The target was a putative Tir family protein from Ichthyocystis.

Target sequence: MNTMVDAKSLVVELGSLLKLPGLKLNEQGVASLIADKKFSVNLEHSSVDGVIHIYSKVMDLDGPVSDVICRKLMALNAYGNETSGASFAWDELHHEIILWRRVDLQVANAHYLMGVLELFLDQVERWRSRLERGLESLEEPRAHEGQGSHSSGPHPAAAQINAIRG

Starting minibinder: NNPSPFELVRSETLKRTLEAIILNDEVEGAMIEARVKAEGEERKDDIIKEVHYELVKQFLEEFQKLS

Predicted starting complex, target first:
């Protein structure tokens, strides 16, 4: 009965589906892939949380990052809407922005993991491309100070919304 | 004796070319252990991630140069 999923077995089975013999979590619980000869993706087991984390670098950070850019990254994480369920994170150890996704072992099988991986790879490629020139595409003017009384009005239909919209 | 820290295996099963980096557990483990002894046990979790990251990054960079 397969009511519980072992992370090591799941990754081996994923390797079978991907035609990658020998794919397995190492002794530190990590497996690594290269996609399209362009970027790497890691699968990492957390036994404490009962999950596999999938993560990949989106860009290197080689200088200070402004508060505005940090706020925009947080906004992009809202409900995973912009990343098909993945999230941005700041990897301070390696000075990188990464995308990551959690996969719950209670509900996963190898086909599910393969589907999540496919969507994740698409998002890594998309965001690497969008941020290729740096974080400037996320910098937005402080000129949007949000004029009007949208939150103070008793008439919802007349509300004026500030400049930041999802 | 200097065994290779990794192997590469290729697949095109998804709509992408996927390759697996197969790290030699003993080589990676030895690198981690040496650094933990040099830098201290409190650094172990970070060292594990640093060694893995460095091996994969170095491989990807060299792989892309040869491609």

Every structure and binding effect described here was computed, not measured.

The first mutant carried E19Y, and its predicted binding rose. This position on the binder's second strand kept its backbone hydrogen bond to target I34, and the tyrosine also packed against that residue. The added nonpolar contact may explain the gain, although binder R10 also ceased to sit near the like charge of target K37. E19Y was carried forward.

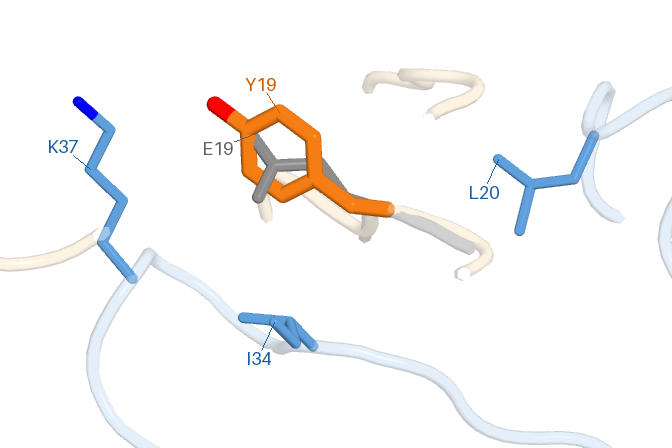
E19Y beside target L20, I34 and K37, with the old side chain in gray, the new one in orange and target residues in blue. Only one of the repeated predictions is pictured each time, with dashes for its possible hydrogen bonds; the discussion ignores those that don't recur across predictions.

For R16K, the prediction was a loss against the best design so far. On the second strand, R16 had formed salt bridges with target D36, D122 and E125. Lysine kept the last two but only packed against D36. Charge alone was apparently not enough, perhaps because arginine's broad guanidinium group can span more carboxylates than a single amine.

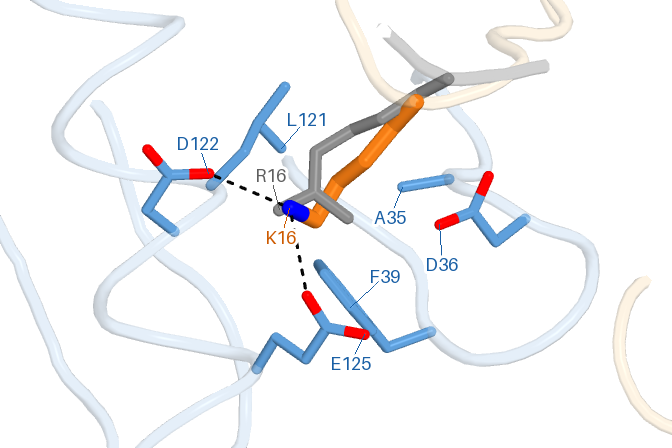
R16K among target D36, F39, L121, D122 and E125.

With R16Y+E28Q, the modelled interaction was disfavoured. Tyrosine hydrogen-bonded to target D122 and E125 but could not replace the salt bridges. On the first helix, E28 had only grazed target N26, and glutamine found no lasting partner. Removing the positive charge from an acidic patch seemed the likelier cause, though the edits were not separated.

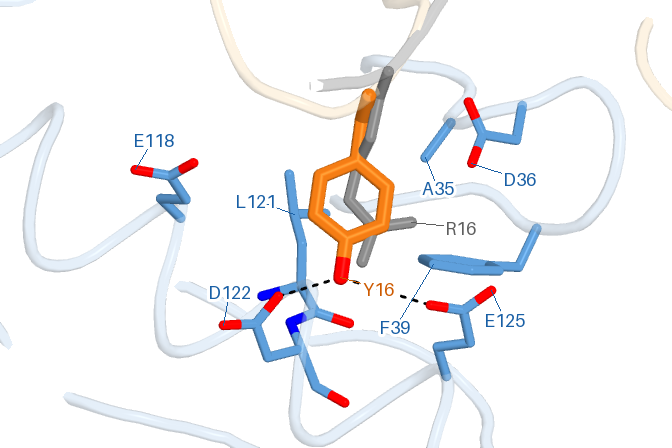
R16Y with target D36, L121, D122 and E125.

Given L23Y+F59A, predicted binding rose sharply. Binder L23, on the second strand, had made no steady contact, whereas tyrosine lay against target N26 and S32 and hydrogen-bonded to S32. On the second helix, alanine gave up most of F59's contact with target I34. Elsewhere, binder D25 gained a salt bridge to target K24. The tyrosine's contacts offered a plausible explanation, but the credit belonged to the pair, and both edits were kept.

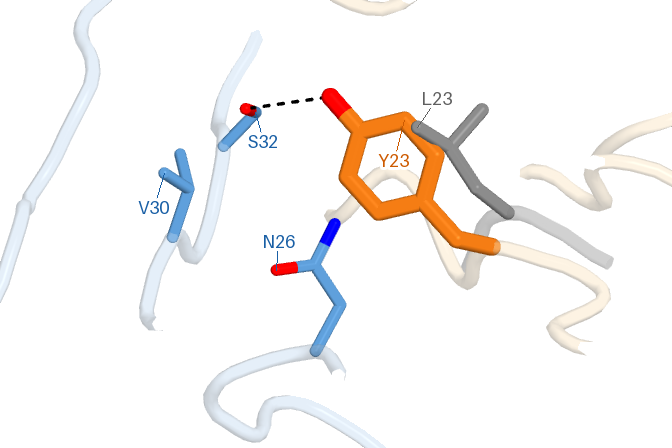
L23Y near target N26, V30 and S32.

The computed verdict on I48F+F63D, both in the second helix, was essentially no change. F48 reached target V30 as well as Q28, which isoleucine had already touched. D63 exchanged the phenylalanine's packing on target I34 for a salt bridge and a backbone hydrogen bond with K37. Gains and losses may have cancelled, and neither edit was kept.

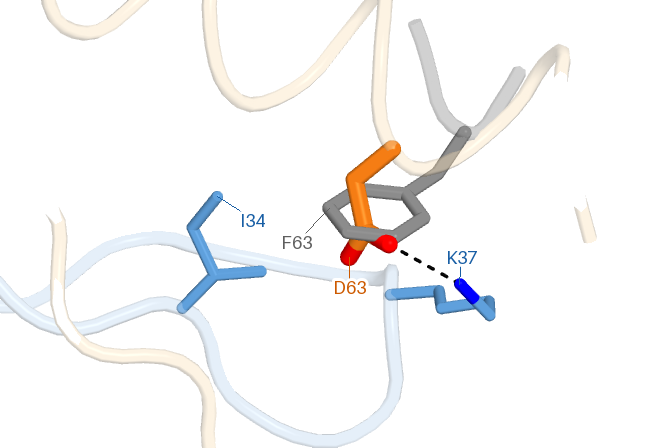
F63D next to target I34 and K37.

Under L14F+A20I, binding was predicted to be strongly disfavoured. The binder's loop residue L14 had rested on target L18, M114 and E118, and phenylalanine added L117 and L121. On the second strand, A20 had touched target L20 and L23, and isoleucine added G22 and L33. However, binder V9, L18 and I22 each lost a contact, suggesting that the extra bulk displaced neighbours in an already close fit.

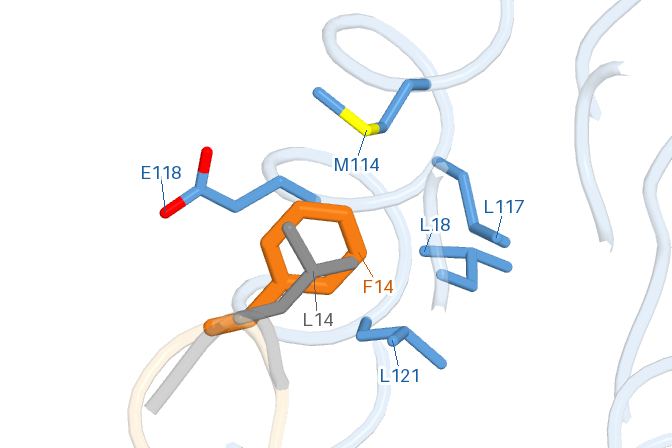
L14F against target L18, M114, L117, E118 and L121.

With S11T+R16N, expected binding dropped steeply. On the first strand, S11 had hydrogen-bonded to the backbone of target L18 and K19, while threonine held only the bond to L18. N16 hydrogen-bonded to target D36 but lost all of arginine's salt bridges and its contact with L121. Weakening two polar anchors at once could account for the size of the drop.

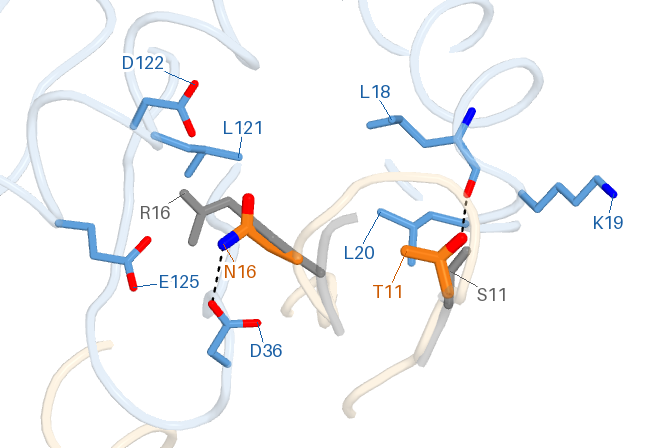
S11T and R16N with target L18, K19, L20, D36, D122 and E125.

The prediction for R16H+I21L was a loss. Histidine, shorter than arginine and usually neutral, offered hydrogen bonds to target D36 and D122 in place of salt bridges. Further along the strand, L21 reproduced isoleucine's backbone bond to target S32 and its packing on S32 and I34. The contacts therefore pointed to position 16, without proving it responsible.

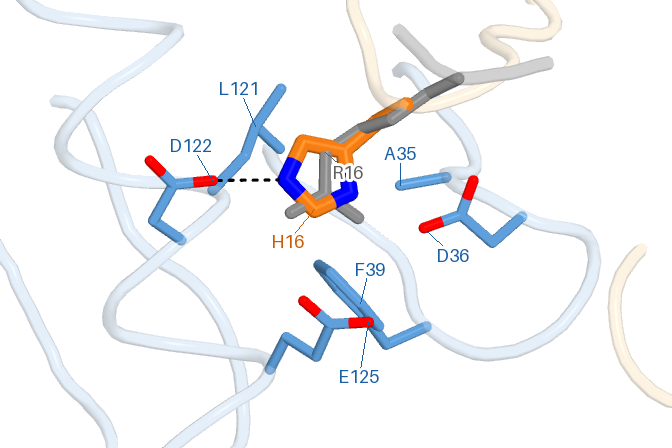
R16H facing target D36, L121, D122 and E125.

Y23F left the modelled interaction about the same. Without the hydroxyl, the hydrogen bond to target S32 and the contact with N26 disappeared, but the ring still lay on S32. That hydrogen bond thus seemed to contribute little, as can happen when water is an equally good partner. The best design so far retained Y23.

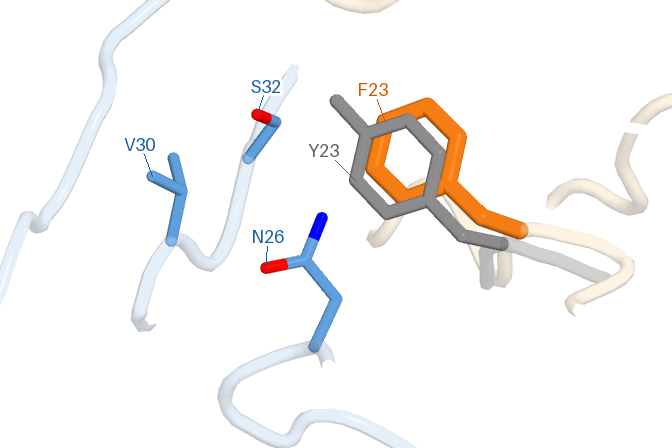
Y23F beside target N26, V30 and S32.

Given Y19E+E28D, predicted binding fell. E19 kept the backbone bond to target I34 but lost the contact that tyrosine was by then making with K37, while D28 preserved glutamate's hydrogen bond to target N26. The result agreed with the first mutant's preference for tyrosine, although shortening residue 28 may also have mattered.

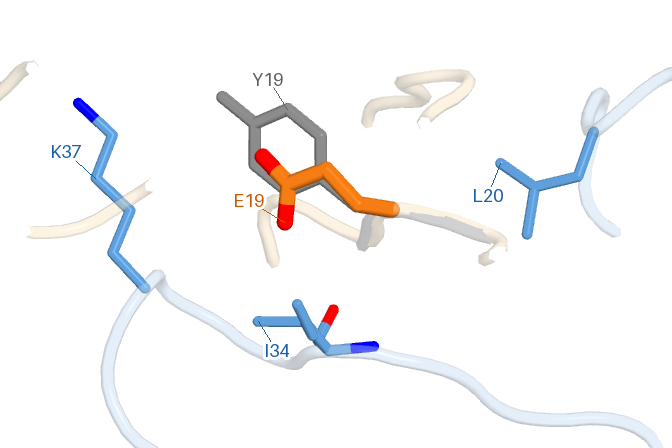
Y19E near target L20, I34 and K37.

For S11W, the computed result was a large loss. Serine had tucked against target K19 and L20 and bonded to the nearby backbone, whereas tryptophan made no stable contact. Binder L14 also lost its hold on target L18 and M114. The indole was probably too large for this spot and shifted the adjoining loop.

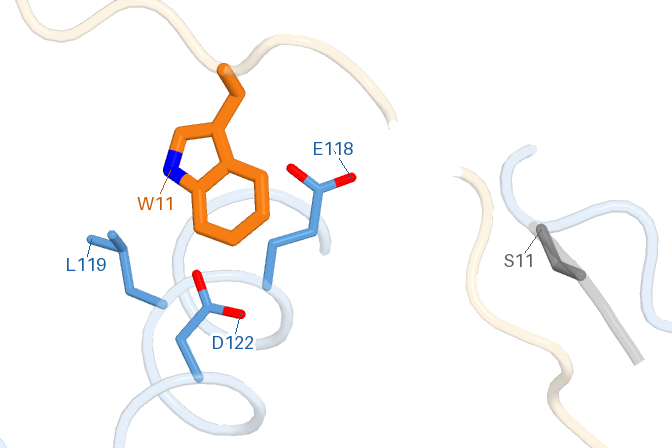
S11W with target E118, L119 and D122, the old binder laid onto the new pose.

With A20F+F63Y, interaction was predicted to be disfavoured. Like the earlier isoleucine, F20 reached target G22 and L33, and binder I22 again lost its contact with target G22. Y63 stayed on target K37 but left I34. The repeated pattern suggested crowding at position 20, though neither larger residue was tested alone.

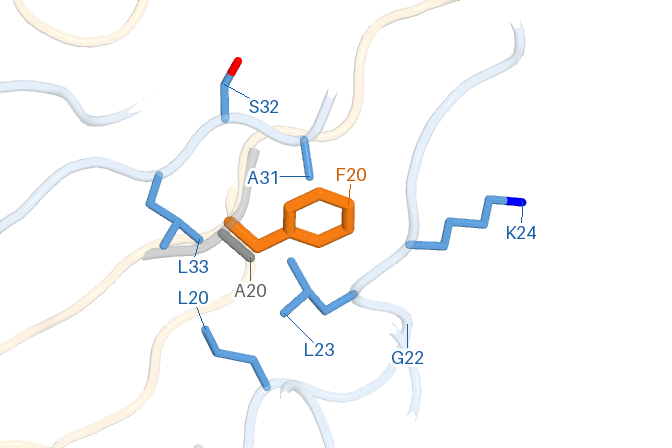
A20F among target L20, G22, L23 and L33.

Under L14H+Y23L, modelled binding dropped sharply. The more polar histidine kept none of leucine's packing on target L18, M114 and E118. Leucine at binder position 23 merely brushed target N26 and no longer engaged S32. Two separate patches were largely given up, and each probably contributed.

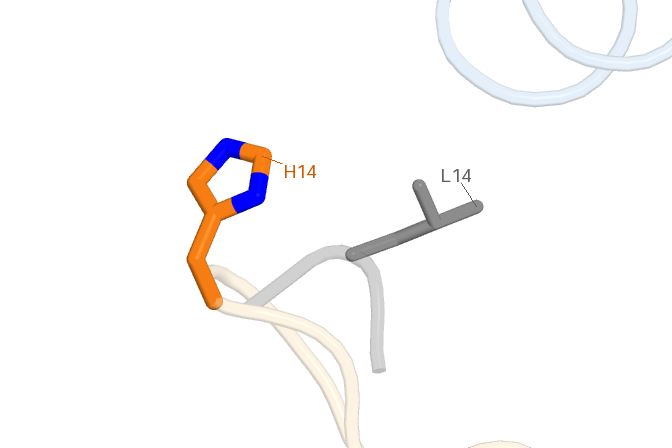
L14H, with the old binder laid onto the new pose and no target residue close enough to draw.

T17H+F63D was predicted to bring a loss. On the second strand, H17 made the same backbone bonds to target D36 as threonine had, and D63 again formed a salt bridge with target K37. These local contacts did not explain the result. Elsewhere, binder L18 and Y19 lost packing and D25 lost its salt bridge, which could reflect a wider shift in the fit.

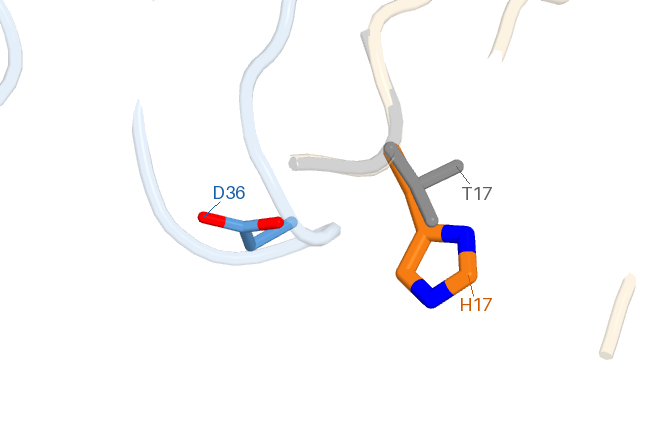
T17H beside target D36.

With Y53H+F63V, the computed interaction was favoured. Both second-helix positions kept their partners: H53 packed on target H94 and E96 and hydrogen-bonded to E96, while V63 touched target I34 and K37. Binder D46 and E50 newly reached target L93, so the smaller side chains may have let the helix settle more closely. Both edits were carried forward, their separate effects unknown.

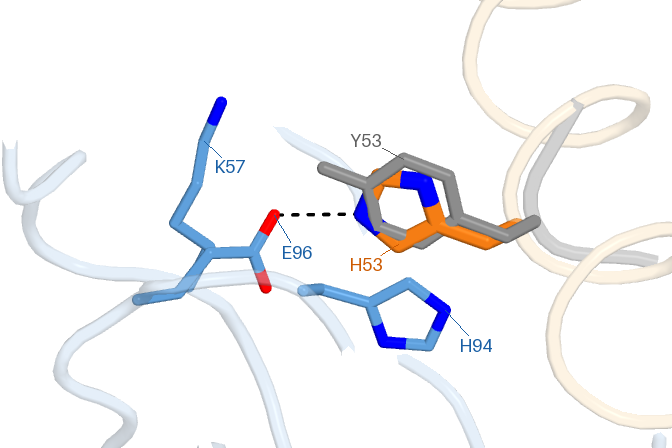
Y53H near target K57, H94 and E96.

Given L14F+Y23M, expected binding fell below that of the best design so far. F14 touched target L18 and E118 but lost leucine's contact with M114. The flexible M23 only skimmed target K24 and N26, giving up tyrosine's hold on S32. Either change could have been responsible.

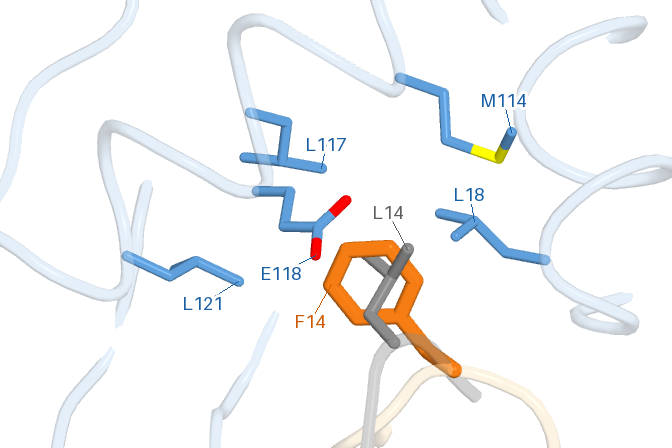
L14F with target L18, M114, L117, E118 and L121.

For I21V, the prediction was no appreciable change. Valine preserved the backbone bond to target S32 and the packing on S32 and I34, so isoleucine's extra carbon appeared dispensable. The edit was not kept.

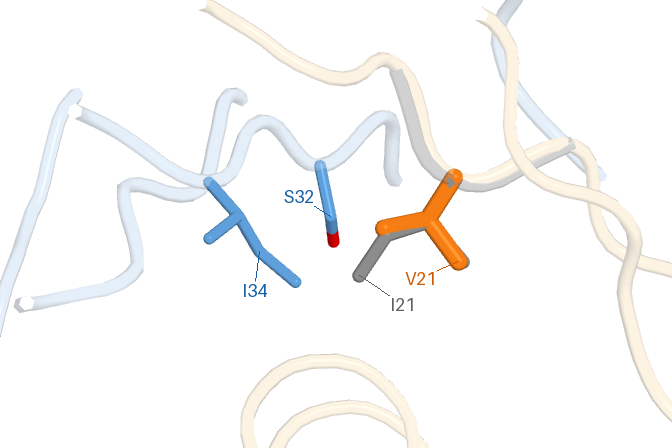
I21V against target S32 and I34.

The best design overall carried E19Y+L23Y+Y53H+F59A+F63V. It was predicted to bind far better than the start, and its interface was modelled with confidence.

Final sequence: NNPSPFELVRSETLKRTLYAIIYNDEVEGAMIEARVKAEGEERKDDIIKEVHHELVKQALEEVQKLS

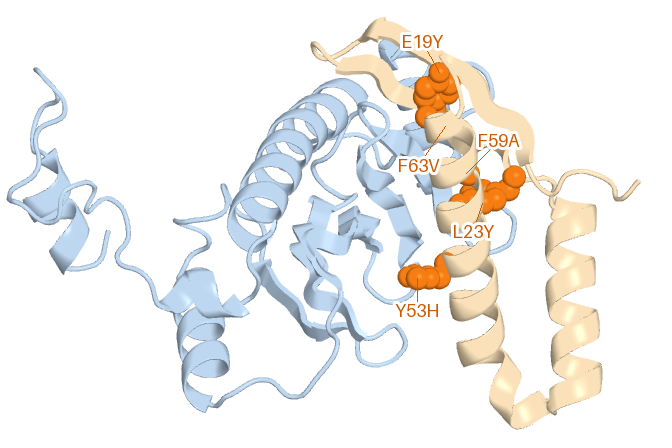
The final complex, with the target in pale blue, the binder in pale orange and side chains that differ from the start as orange spheres.

Taken together, the predictions favoured a binder whose second strand paired, through the backbone of residues 17, 19 and 21, with target D36, I34 and S32. Arginine was preferred at binder position 16, where it bridged target D36, D122 and E125 and even lysine fell short. Tyrosine outperformed glutamate at 19, either isoleucine or valine served at 21, and an aromatic ring seemed to suit 23, with or without its hydroxyl.

Around target L18, L20 and M114, the models favoured a close fit from modest binder side chains: serine at 11 to bond with the target backbone, leucine at 14 and alanine at 20. On the second helix, the best design used the smaller H53, A59 and V63, although none was tested alone. The changes to avoid, judging partly from paired edits, were replacing R16, enlarging residues 11, 14 or 20, making 14 polar and removing the ring at 23. Extra contacts from a bulkier residue brought no predicted benefit when its neighbours lost their own.